# Editing a minibinder against a Phnomibacter ginsenosidimutans methyltransferase

The target is a methyltransferase from Phnomibacter ginsenosidimutans.

Target sequence: MNGTLVIDYLNVHYAEDHFQYQSDTTLNGYHFHVTKWMDENHFYKKIEVEHDDFTEPHVYTEKVAKFSLGDFTDMLAFQGMQITEVFGDYNLGAYDVRHTPRMIMLAKKIRY

Starting binder sequence: SDVRIIGAVEMEDQNGNEFTLVLILYRDDDGELKLTVLIIRPDGTITEVTFDEDEFTLPEDGWDNPTVVIDPETGEVIYVVFLQ

Predicted starting complex, target first:
């Protein structure tokens, strides 16, 4: 494939600075109870979902590594890929390590 | 057409079963926005479902990954929502 790989990831610094530890949301009859926490290397999210159709709440835990741009650069280089552009939001504005909400990376294969 | 991956997250359900979600946001050949969700299990099985534009909402300034609701009996993704 000669296309471009797009990886849309959170920006760790922004996420740490804007971190919300709890939320409760109701959408389309689903009741979401979300608790978040973090340690040195990961963000964690526990999601409890209630709905009249469920006999018990459905519970999930998400675990997201705190990967930097440098970490992705190294991982992609190991696979023969090079990052060609990095954007910081869905308007494709410039990535800033401290101030943009996302880290959206475009990469292409350069070696096998 | 270009493919965009929103994120890949490690998940654990209430029974301790681990799986990976891969979310792929893209525009198809007709220009319509699609969200494809892959569930990758440790035994290598992959479940795939695609949502049309009217079945999900993207946050404008969100930093967090979306949340999925999975039917525990079928293993299918039944709802995708972006929460704060």
């Amino acid at each position: 494939m000669n296309g471009t790989l797009v990886i849309d990831y959170l920006n760790v610094h922004y996420a740490e600075d804007h971190f919300q530890y709890q939320s409760d949301t109701t959408l389309n009859g689903y009741h979401f109870h979300v608790t978040k926490w973090m340690d040195e290397n990961h963000f964690y999210k526990k999601i409890e979902v209630e709905h009249d159709d469920f006999t018990e709440p459905h519970v999930y835990t998400e675990k997201v590594a705190k990967f930097s741009l440098g970490d992705f650069t190294d991982m992609l280089a190991f696979q023969g890929m090079q990052i060609t552009e990095v954007f910081g939001d869905y308007n494709l504005g410039a990535y800033d390590v401290r101030h943009t909400p996302r880290m959206i990376m475009l990469a292409k294969k350069i070696r096998y | 057409s270009d493919v965009r991956i929103i994120g890949a997250v490690e998940m654990e359900d209430q029974n301790g079963n681990e799986f990976t979600l891969v979310l792929i946001l893209y525009r198809d050949d007709d220009g319509e926005l699609k969200l494809t969700v892959l569930i990758i299990r440790p035994d290598g099985t992959i479940t795939e479902v695609t949502f049309d534009e009217d079945e999900f909402t993207l946050p404008e300034d969100g930093w967090d990954n979306p949340t999925v609701v999975i039917d525990p009996e079928t293993g299918e993704v039944i709802y995708v929502v972006f929460l704060q």

Every structure and outcome here comes from a model's prediction, not from an experiment.

## Tyrosine in place of Gln14

Might a candidate with tyrosine in place of Gln14 be expected to bind more poorly?

Yes, poorer binding is expected than for the starting design, which remains the reference. The binder's loop residue Gln14 rests against target Val59 and hydrogen-bonds to its backbone. With tyrosine, the binder cannot be placed reliably, perhaps because the ring cannot reproduce glutamine's bonding.

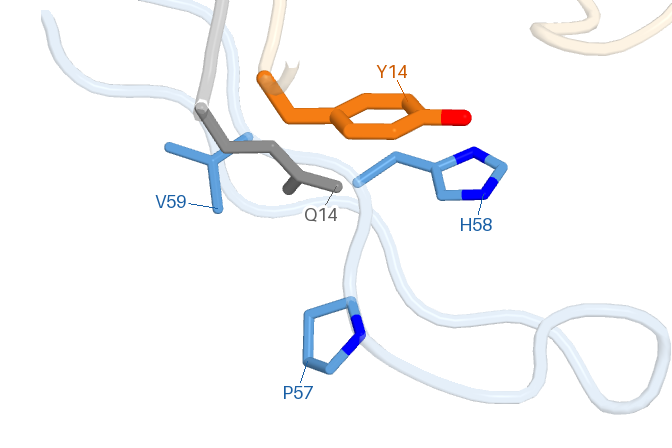
Tyrosine (orange) in place of Gln14 (gray), with target Pro57, His58 and Val59 (blue). Only one of the repeated predictions is pictured each time, with dashes for its possible hydrogen bonds; the discussion ignores those that don't recur across predictions.

## Valine in place of Met11

If we put valine in place of Met11, do we lose affinity?

No, predicted affinity is kept. On the binder's first strand, methionine touches target Tyr60 and Glu62, while the shorter valine reaches only Tyr60. Other contacts shift without net benefit, so the edit is dropped.

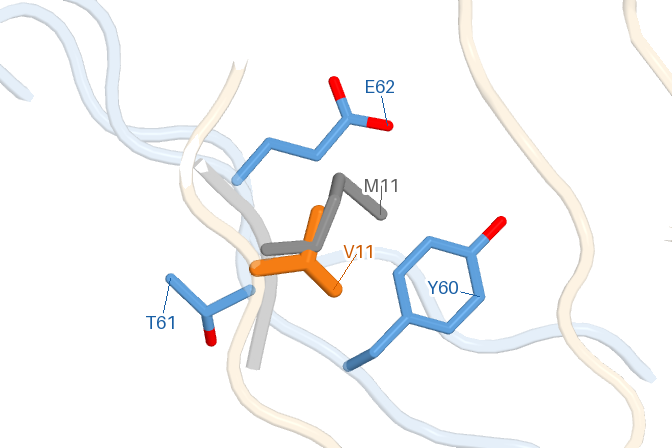
Valine in place of Met11, with target Tyr60, Thr61 and Glu62.

## Tyrosine in place of Arg4

If tyrosine stood in place of Arg4, would binding suffer?

No, it is predicted to hold steady. Either side chain at this loop position only grazes target Val6, which may explain the indifference. The reference keeps arginine.

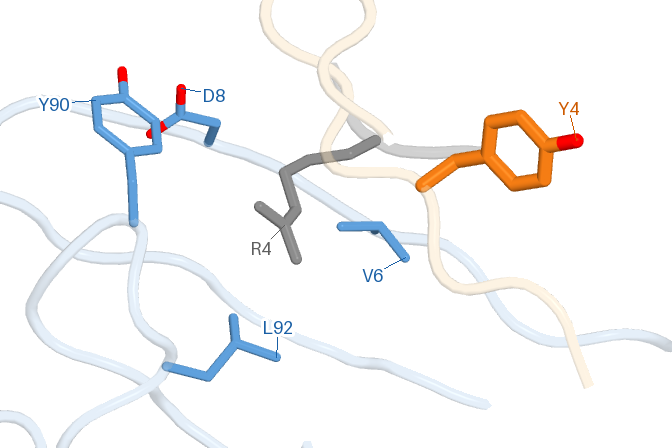
Tyrosine in place of Arg4, with target Val6 and Asp8.

## Asparagine in place of Pro72

With asparagine in place of Pro72, is binding tightened or loosened?

Seemingly neither, as modelled. This loop position meets target His58 either way. A few aromatic contacts lapse elsewhere at no evident cost, and proline stays.

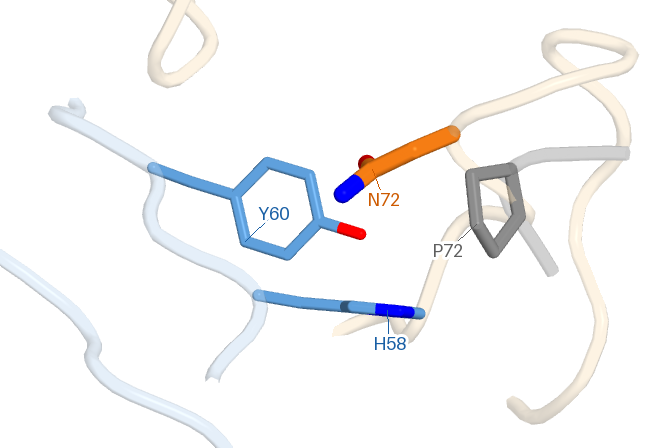
Asparagine in place of Pro72, with target His58 and Tyr60.

## Leucine in place of Gln14

Might a candidate with leucine in place of Gln14 bind more poorly?

Yes, poorer binding is expected, and no dependable complex emerges. Leucine, like tyrosine, lacks glutamine's amide, suggesting that the side-chain hydrogen bond to the backbone of target Val59 matters.

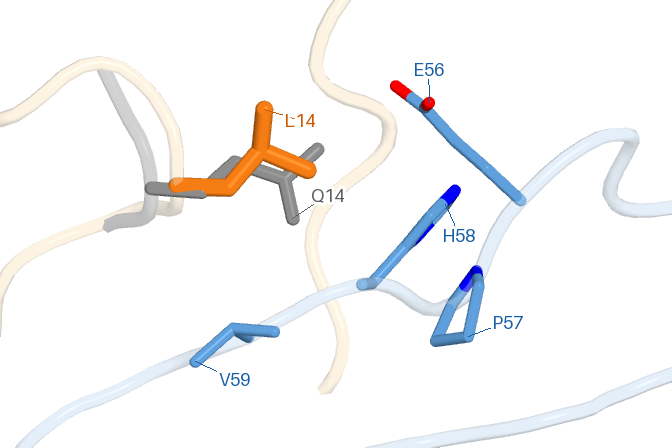
Leucine in place of Gln14, with target His58 and Val59.

## Threonine in place of Val81

If we put threonine in place of Val81, do we lose affinity?

No, predicted affinity is kept, though the binder's placement becomes uncertain. Valine, on the sixth strand, lies against target Leu27 and Phe32. Threonine is similar in shape but more polar, and is not adopted.

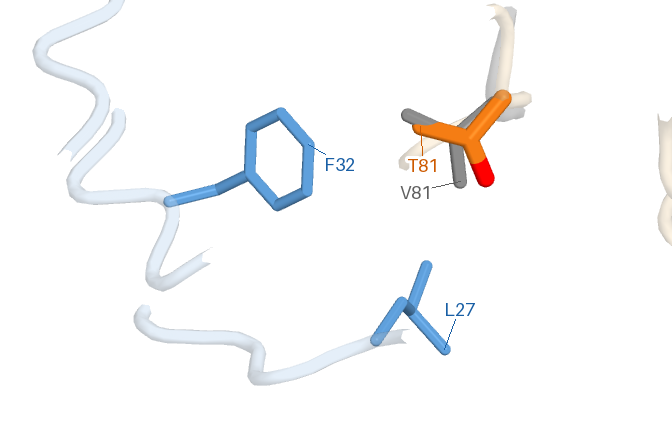
Threonine in place of Val81, with target Leu27 and Phe32.

## Phenylalanine in place of Met11

If phenylalanine stood in place of Met11, would binding suffer?

Yes, binding is predicted to suffer, and the candidate has no trustworthy bound arrangement. A rigid ring may fit poorly where flexible methionine adapts to target Tyr60 and Glu62.

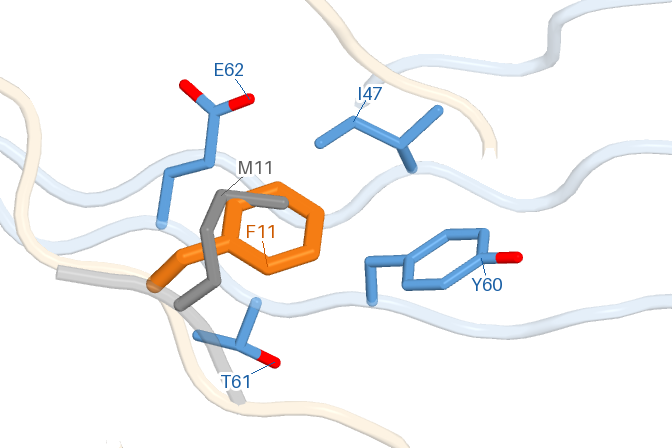
Phenylalanine in place of Met11, with target Ile47, Tyr60 and Glu62.

## Glycine in place of Val81

With glycine in place of Val81, is binding tightened or loosened?

Neither, by the look of the prediction. Valine's contacts with target Leu27 and Phe32 vanish, but binder Tyr79 picks up Leu27, possibly compensating. Valine seems dispensable, though the reference retains it.

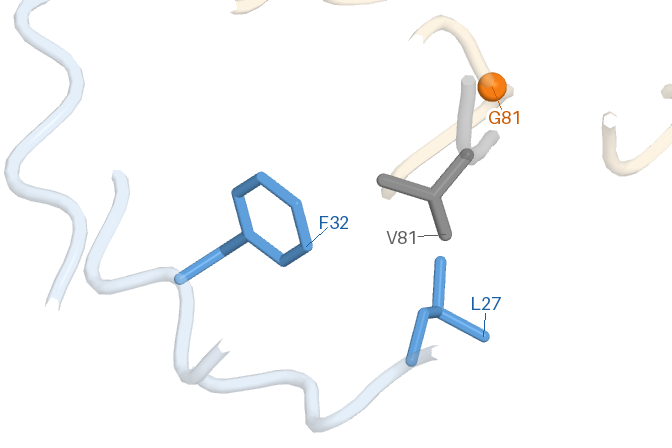
Glycine in place of Val81, with target Leu27 and Phe32.

## Arginine in place of Asp13 and Leu83, histidine in place of Tyr79

Might a candidate with these three edits bind more poorly?

Yes, poorer binding is expected, with no reliable placement. In the reference, Asp13 touches target Tyr60, while Tyr79 and Leu83 cover the patch around target Phe32. More polar residues may suit that greasy surface badly, but no single edit can be blamed.

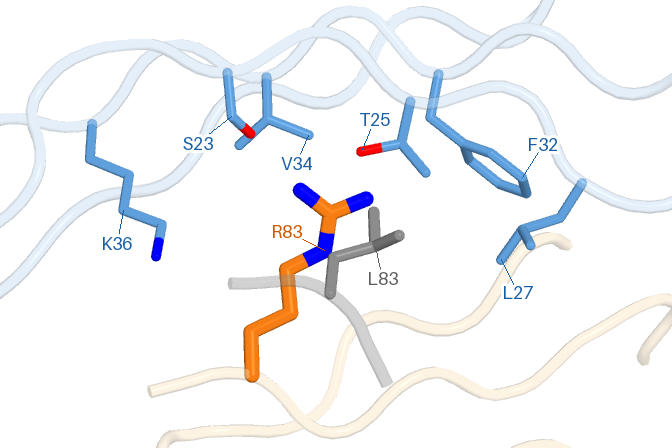
Arginine in place of Leu83, overlaid on the reference pose, with target Thr25 and Phe32.

## Glutamate in place of Ile6 and Asn65, aspartate in place of Ile70

If we make these three edits, do we lose affinity?

Yes, predicted affinity falls, and the complex becomes uncertain. Beforehand, binder Ile6 grazes target Asp8, Asn65 bonds through its backbone to target Lys45, and Ile70 rests on target Tyr60. Added negative charge near Asp8 or against the aromatic ring could be costly, though the effects are not separable.

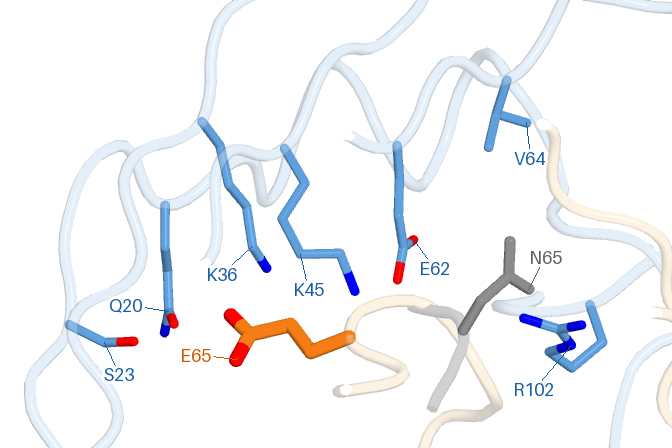
Glutamate in place of Asn65, overlaid on the reference pose, with target Lys45, Glu62 and Arg102.

## Phenylalanine in place of Val3 and Met11, valine in place of Ile6

If these edits were made together, would binding suffer?

Yes, modelled binding suffers, and no convincing placement remains. Binder Val3 and Ile6 only brush target Val6 and Asp8, respectively. Phenylalanine at position 11 is unfavorable alone and may suffice to explain the loss.

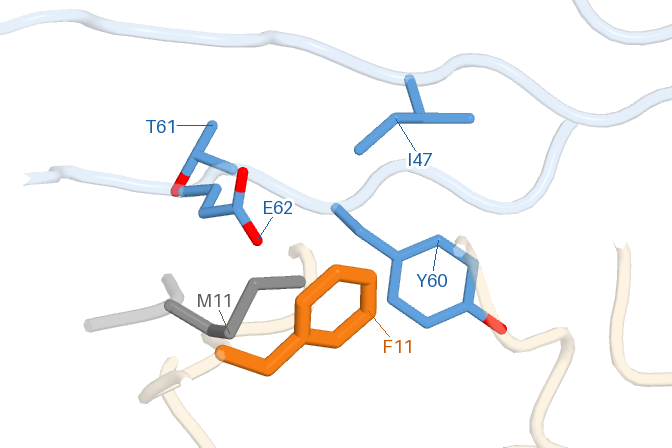
Phenylalanine in place of Met11, with target Tyr60, Thr61 and Glu62.

## Tryptophan in place of Gln84

With tryptophan in place of Gln84, is binding tightened or loosened?

Seemingly neither, in the prediction. The binder's terminal residue skims target Gln20 and Lys36, and the large ring adds only a glancing touch on target Ser23. Glutamine stays.

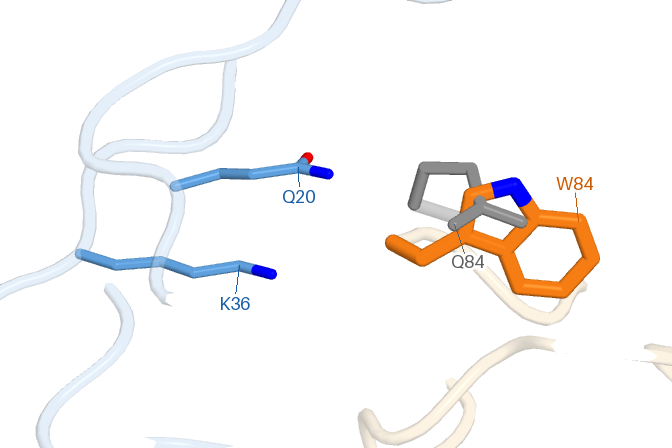
Tryptophan in place of Gln84, with target Gln20 and Lys36.

## Serine in place of Met11

Might a candidate with serine in place of Met11 bind more poorly?

Yes, poorer binding is expected, and its position on the target is unresolved. Since valine is tolerated but serine and phenylalanine are not, the surface beside target Tyr60 seems to prefer a medium-sized nonpolar partner.

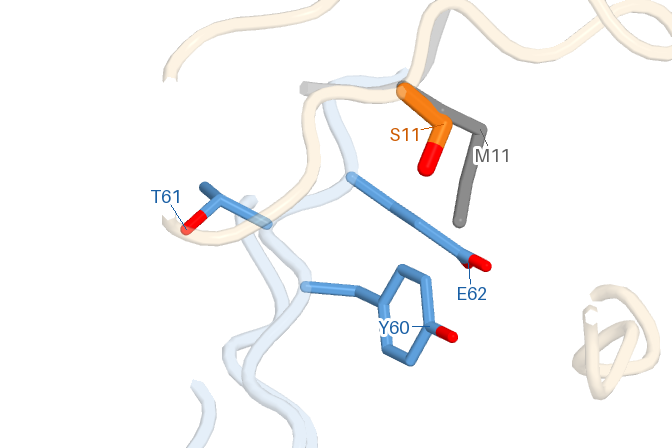
Serine in place of Met11, with target Tyr60 and Glu62.

## Aspartate in place of Glu12, threonine in place of Asp13, valine in place of Ile78

If we make this trio of edits, do we lose affinity?

Yes, computed affinity falls, leaving no dependable complex. Binder Glu12 pairs backbones with target Thr61, Asp13 touches target Tyr60, and Ile78 hardly reaches target Tyr30. Disturbed strand pairing is plausible, but the cause is not isolated.

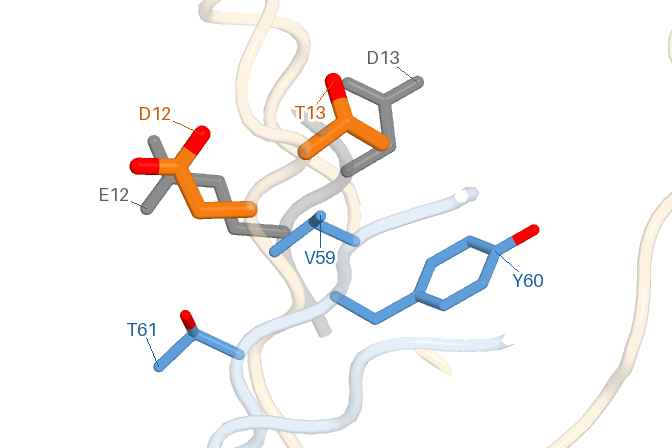
Aspartate in place of Glu12 and threonine in place of Asp13, with target Val59, Tyr60 and Thr61.

## Arginine in place of Glu12, alanine in place of Val69, leucine in place of Tyr79

If these three edits were made, would binding suffer?

No, predicted binding actually improves greatly, and this candidate becomes the reference. Arginine preserves the backbone bond to target Thr61. On the fifth strand, alanine keeps target Tyr30 and Phe32 but gives up Val49 and Phe54.

On the sixth strand, leucine also keeps those first two rings, trading tyrosine's hydrogen bond to target Asn28 for contact with target Leu27. Smaller nonpolar side chains may seat the sheet better here, though no edit earns individual credit.

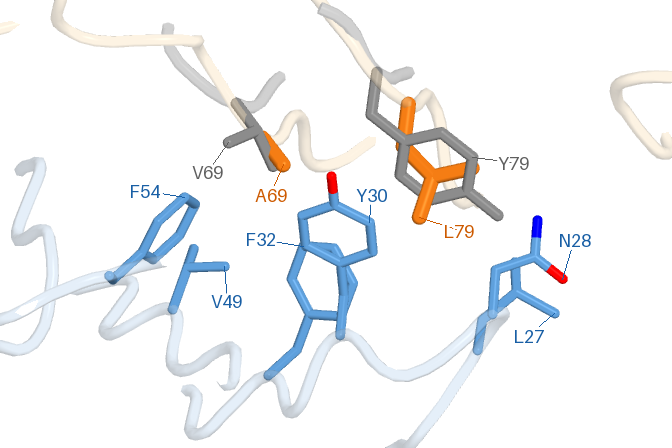
Leucine in place of Tyr79 and alanine in place of Val69, with target Leu27, Tyr30 and Phe32.

## Glutamate in place of Arg12

With glutamate back in place of Arg12, is binding tightened or loosened?

Tightened, by the look of the prediction, making this the new reference. The backbone bond to target Thr61 persists, while binder Met11 gains contact with that threonine and binder Thr67 bonds to target Lys45. These contacts do not directly explain the preference for glutamate, but the previous gain evidently comes from the edits at 69 and 79, taken together.

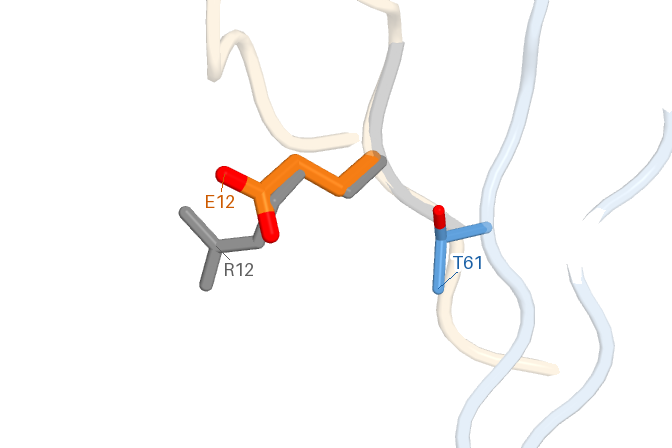
Glutamate in place of Arg12, with target Thr61.

## Histidine in place of Leu23

Might a candidate with histidine in place of Leu23 bind more poorly?

No; it is expected to bind far better, and becomes the reference. Leucine, on the second strand, has no lasting target contact, whereas histidine hydrogen-bonds to target Asp8. Giving that carboxylate a partner probably helps, as may new contacts elsewhere with target Tyr14, Lys45 and Val64.

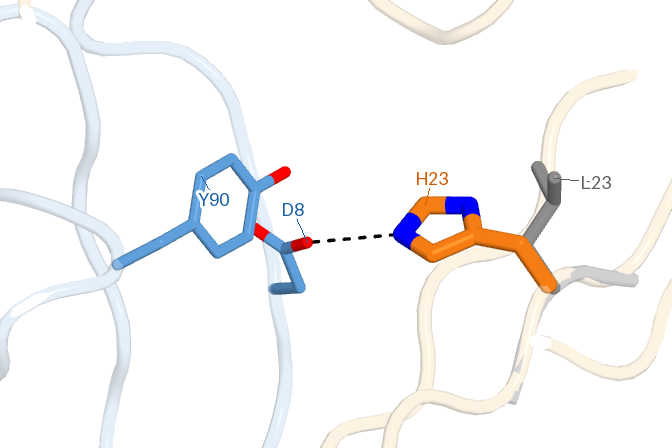
Histidine in place of Leu23, with target Asp8 and Tyr90.

## Glutamine in place of Gly7 and Asn65, arginine in place of Asp61

If we combine these edits, do we lose affinity?

Yes, predicted affinity falls sharply, so the reference stands. Binder Gln7 presses on target Asp8, which glycine only grazes, and may displace binder His23, whose hydrogen bond disappears. In the binder's loop, Gln65 loses asparagine's bonds to target Glu62 and Arg102, while Arg61 exchanges a bond to target Tyr14 for one to His99. Any of these could contribute.

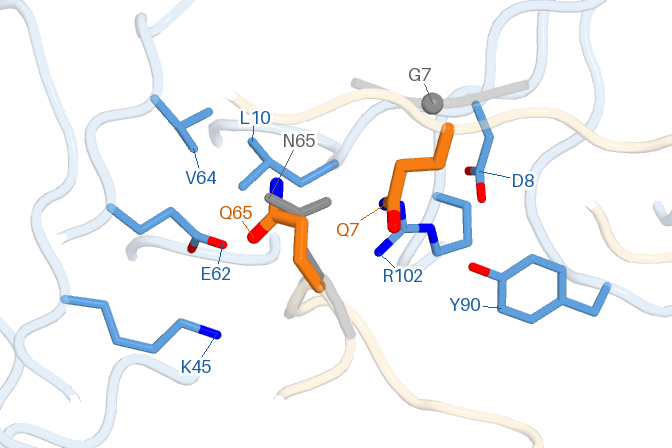
Glutamine in place of Asn65 and Gly7, with target Asp8, Glu62 and Arg102.

## Tryptophan in place of Ala69

If tryptophan stood in place of Ala69, would binding suffer?

Yes, binding is predicted to suffer badly, and alanine stays. Tryptophan keeps target Tyr30 and Phe32, adds Val49, Phe54 and Tyr60, and hydrogen-bonds to His58, so its own contacts do not explain the loss. Its bulk may shift the binder, whose Pro59 loses touch with target Tyr90.

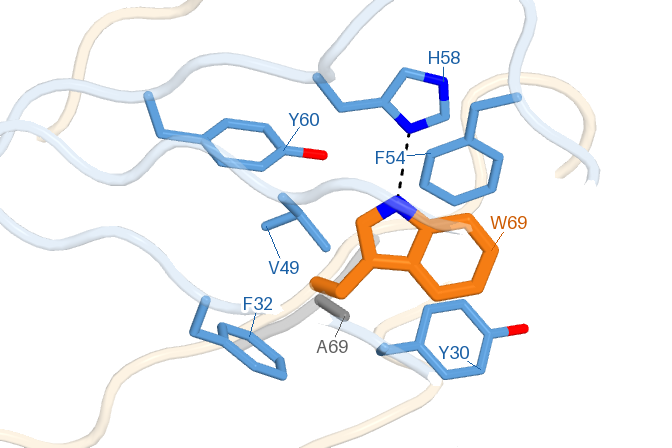
Tryptophan in place of Ala69, with target Tyr30, Phe32 and His58.

## What does this target want from a binder?

The best design carries histidine in place of Leu23, alanine in place of Val69 and leucine in place of Tyr79. It is predicted to bind far better than the start, with a confidently modelled interface.

Final sequence: SDVRIIGAVEMEDQNGNEFTLVHILYRDDDGELKLTVLIIRPDGTITEVTFDEDEFTLPEDGWDNPTVAIDPETGEVILVVFLQ

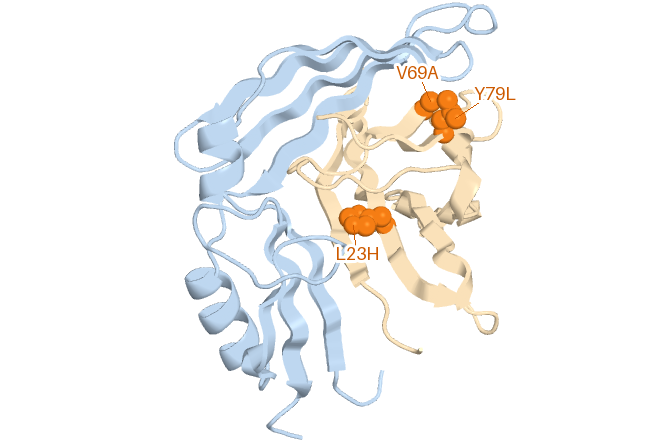
The final complex, with the target pale blue, the binder pale orange and the changed side chains as orange spheres.

The predictions favor a binder strand paired with the backbone of target Thr61 and Lys63, with a medium-sized nonpolar residue at binder position 11, glutamate over arginine at 12, and glutamine at 14. They also favor histidine at 23 facing target Asp8, and alanine at 69 together with leucine at 79 against target Tyr30 and Phe32.

Binder Trp63 nestles among target Tyr14, Phe19 and Pro101, and binder Asp64 forms salt bridges with target Lys36 and Lys45, though no edit tests either. Binder positions 4, 72, 81 and 84 appear more forgiving. The predictions argue against tyrosine or leucine at 14, serine or phenylalanine at 11, great bulk at 69 and, more tentatively, crowding target Asp8.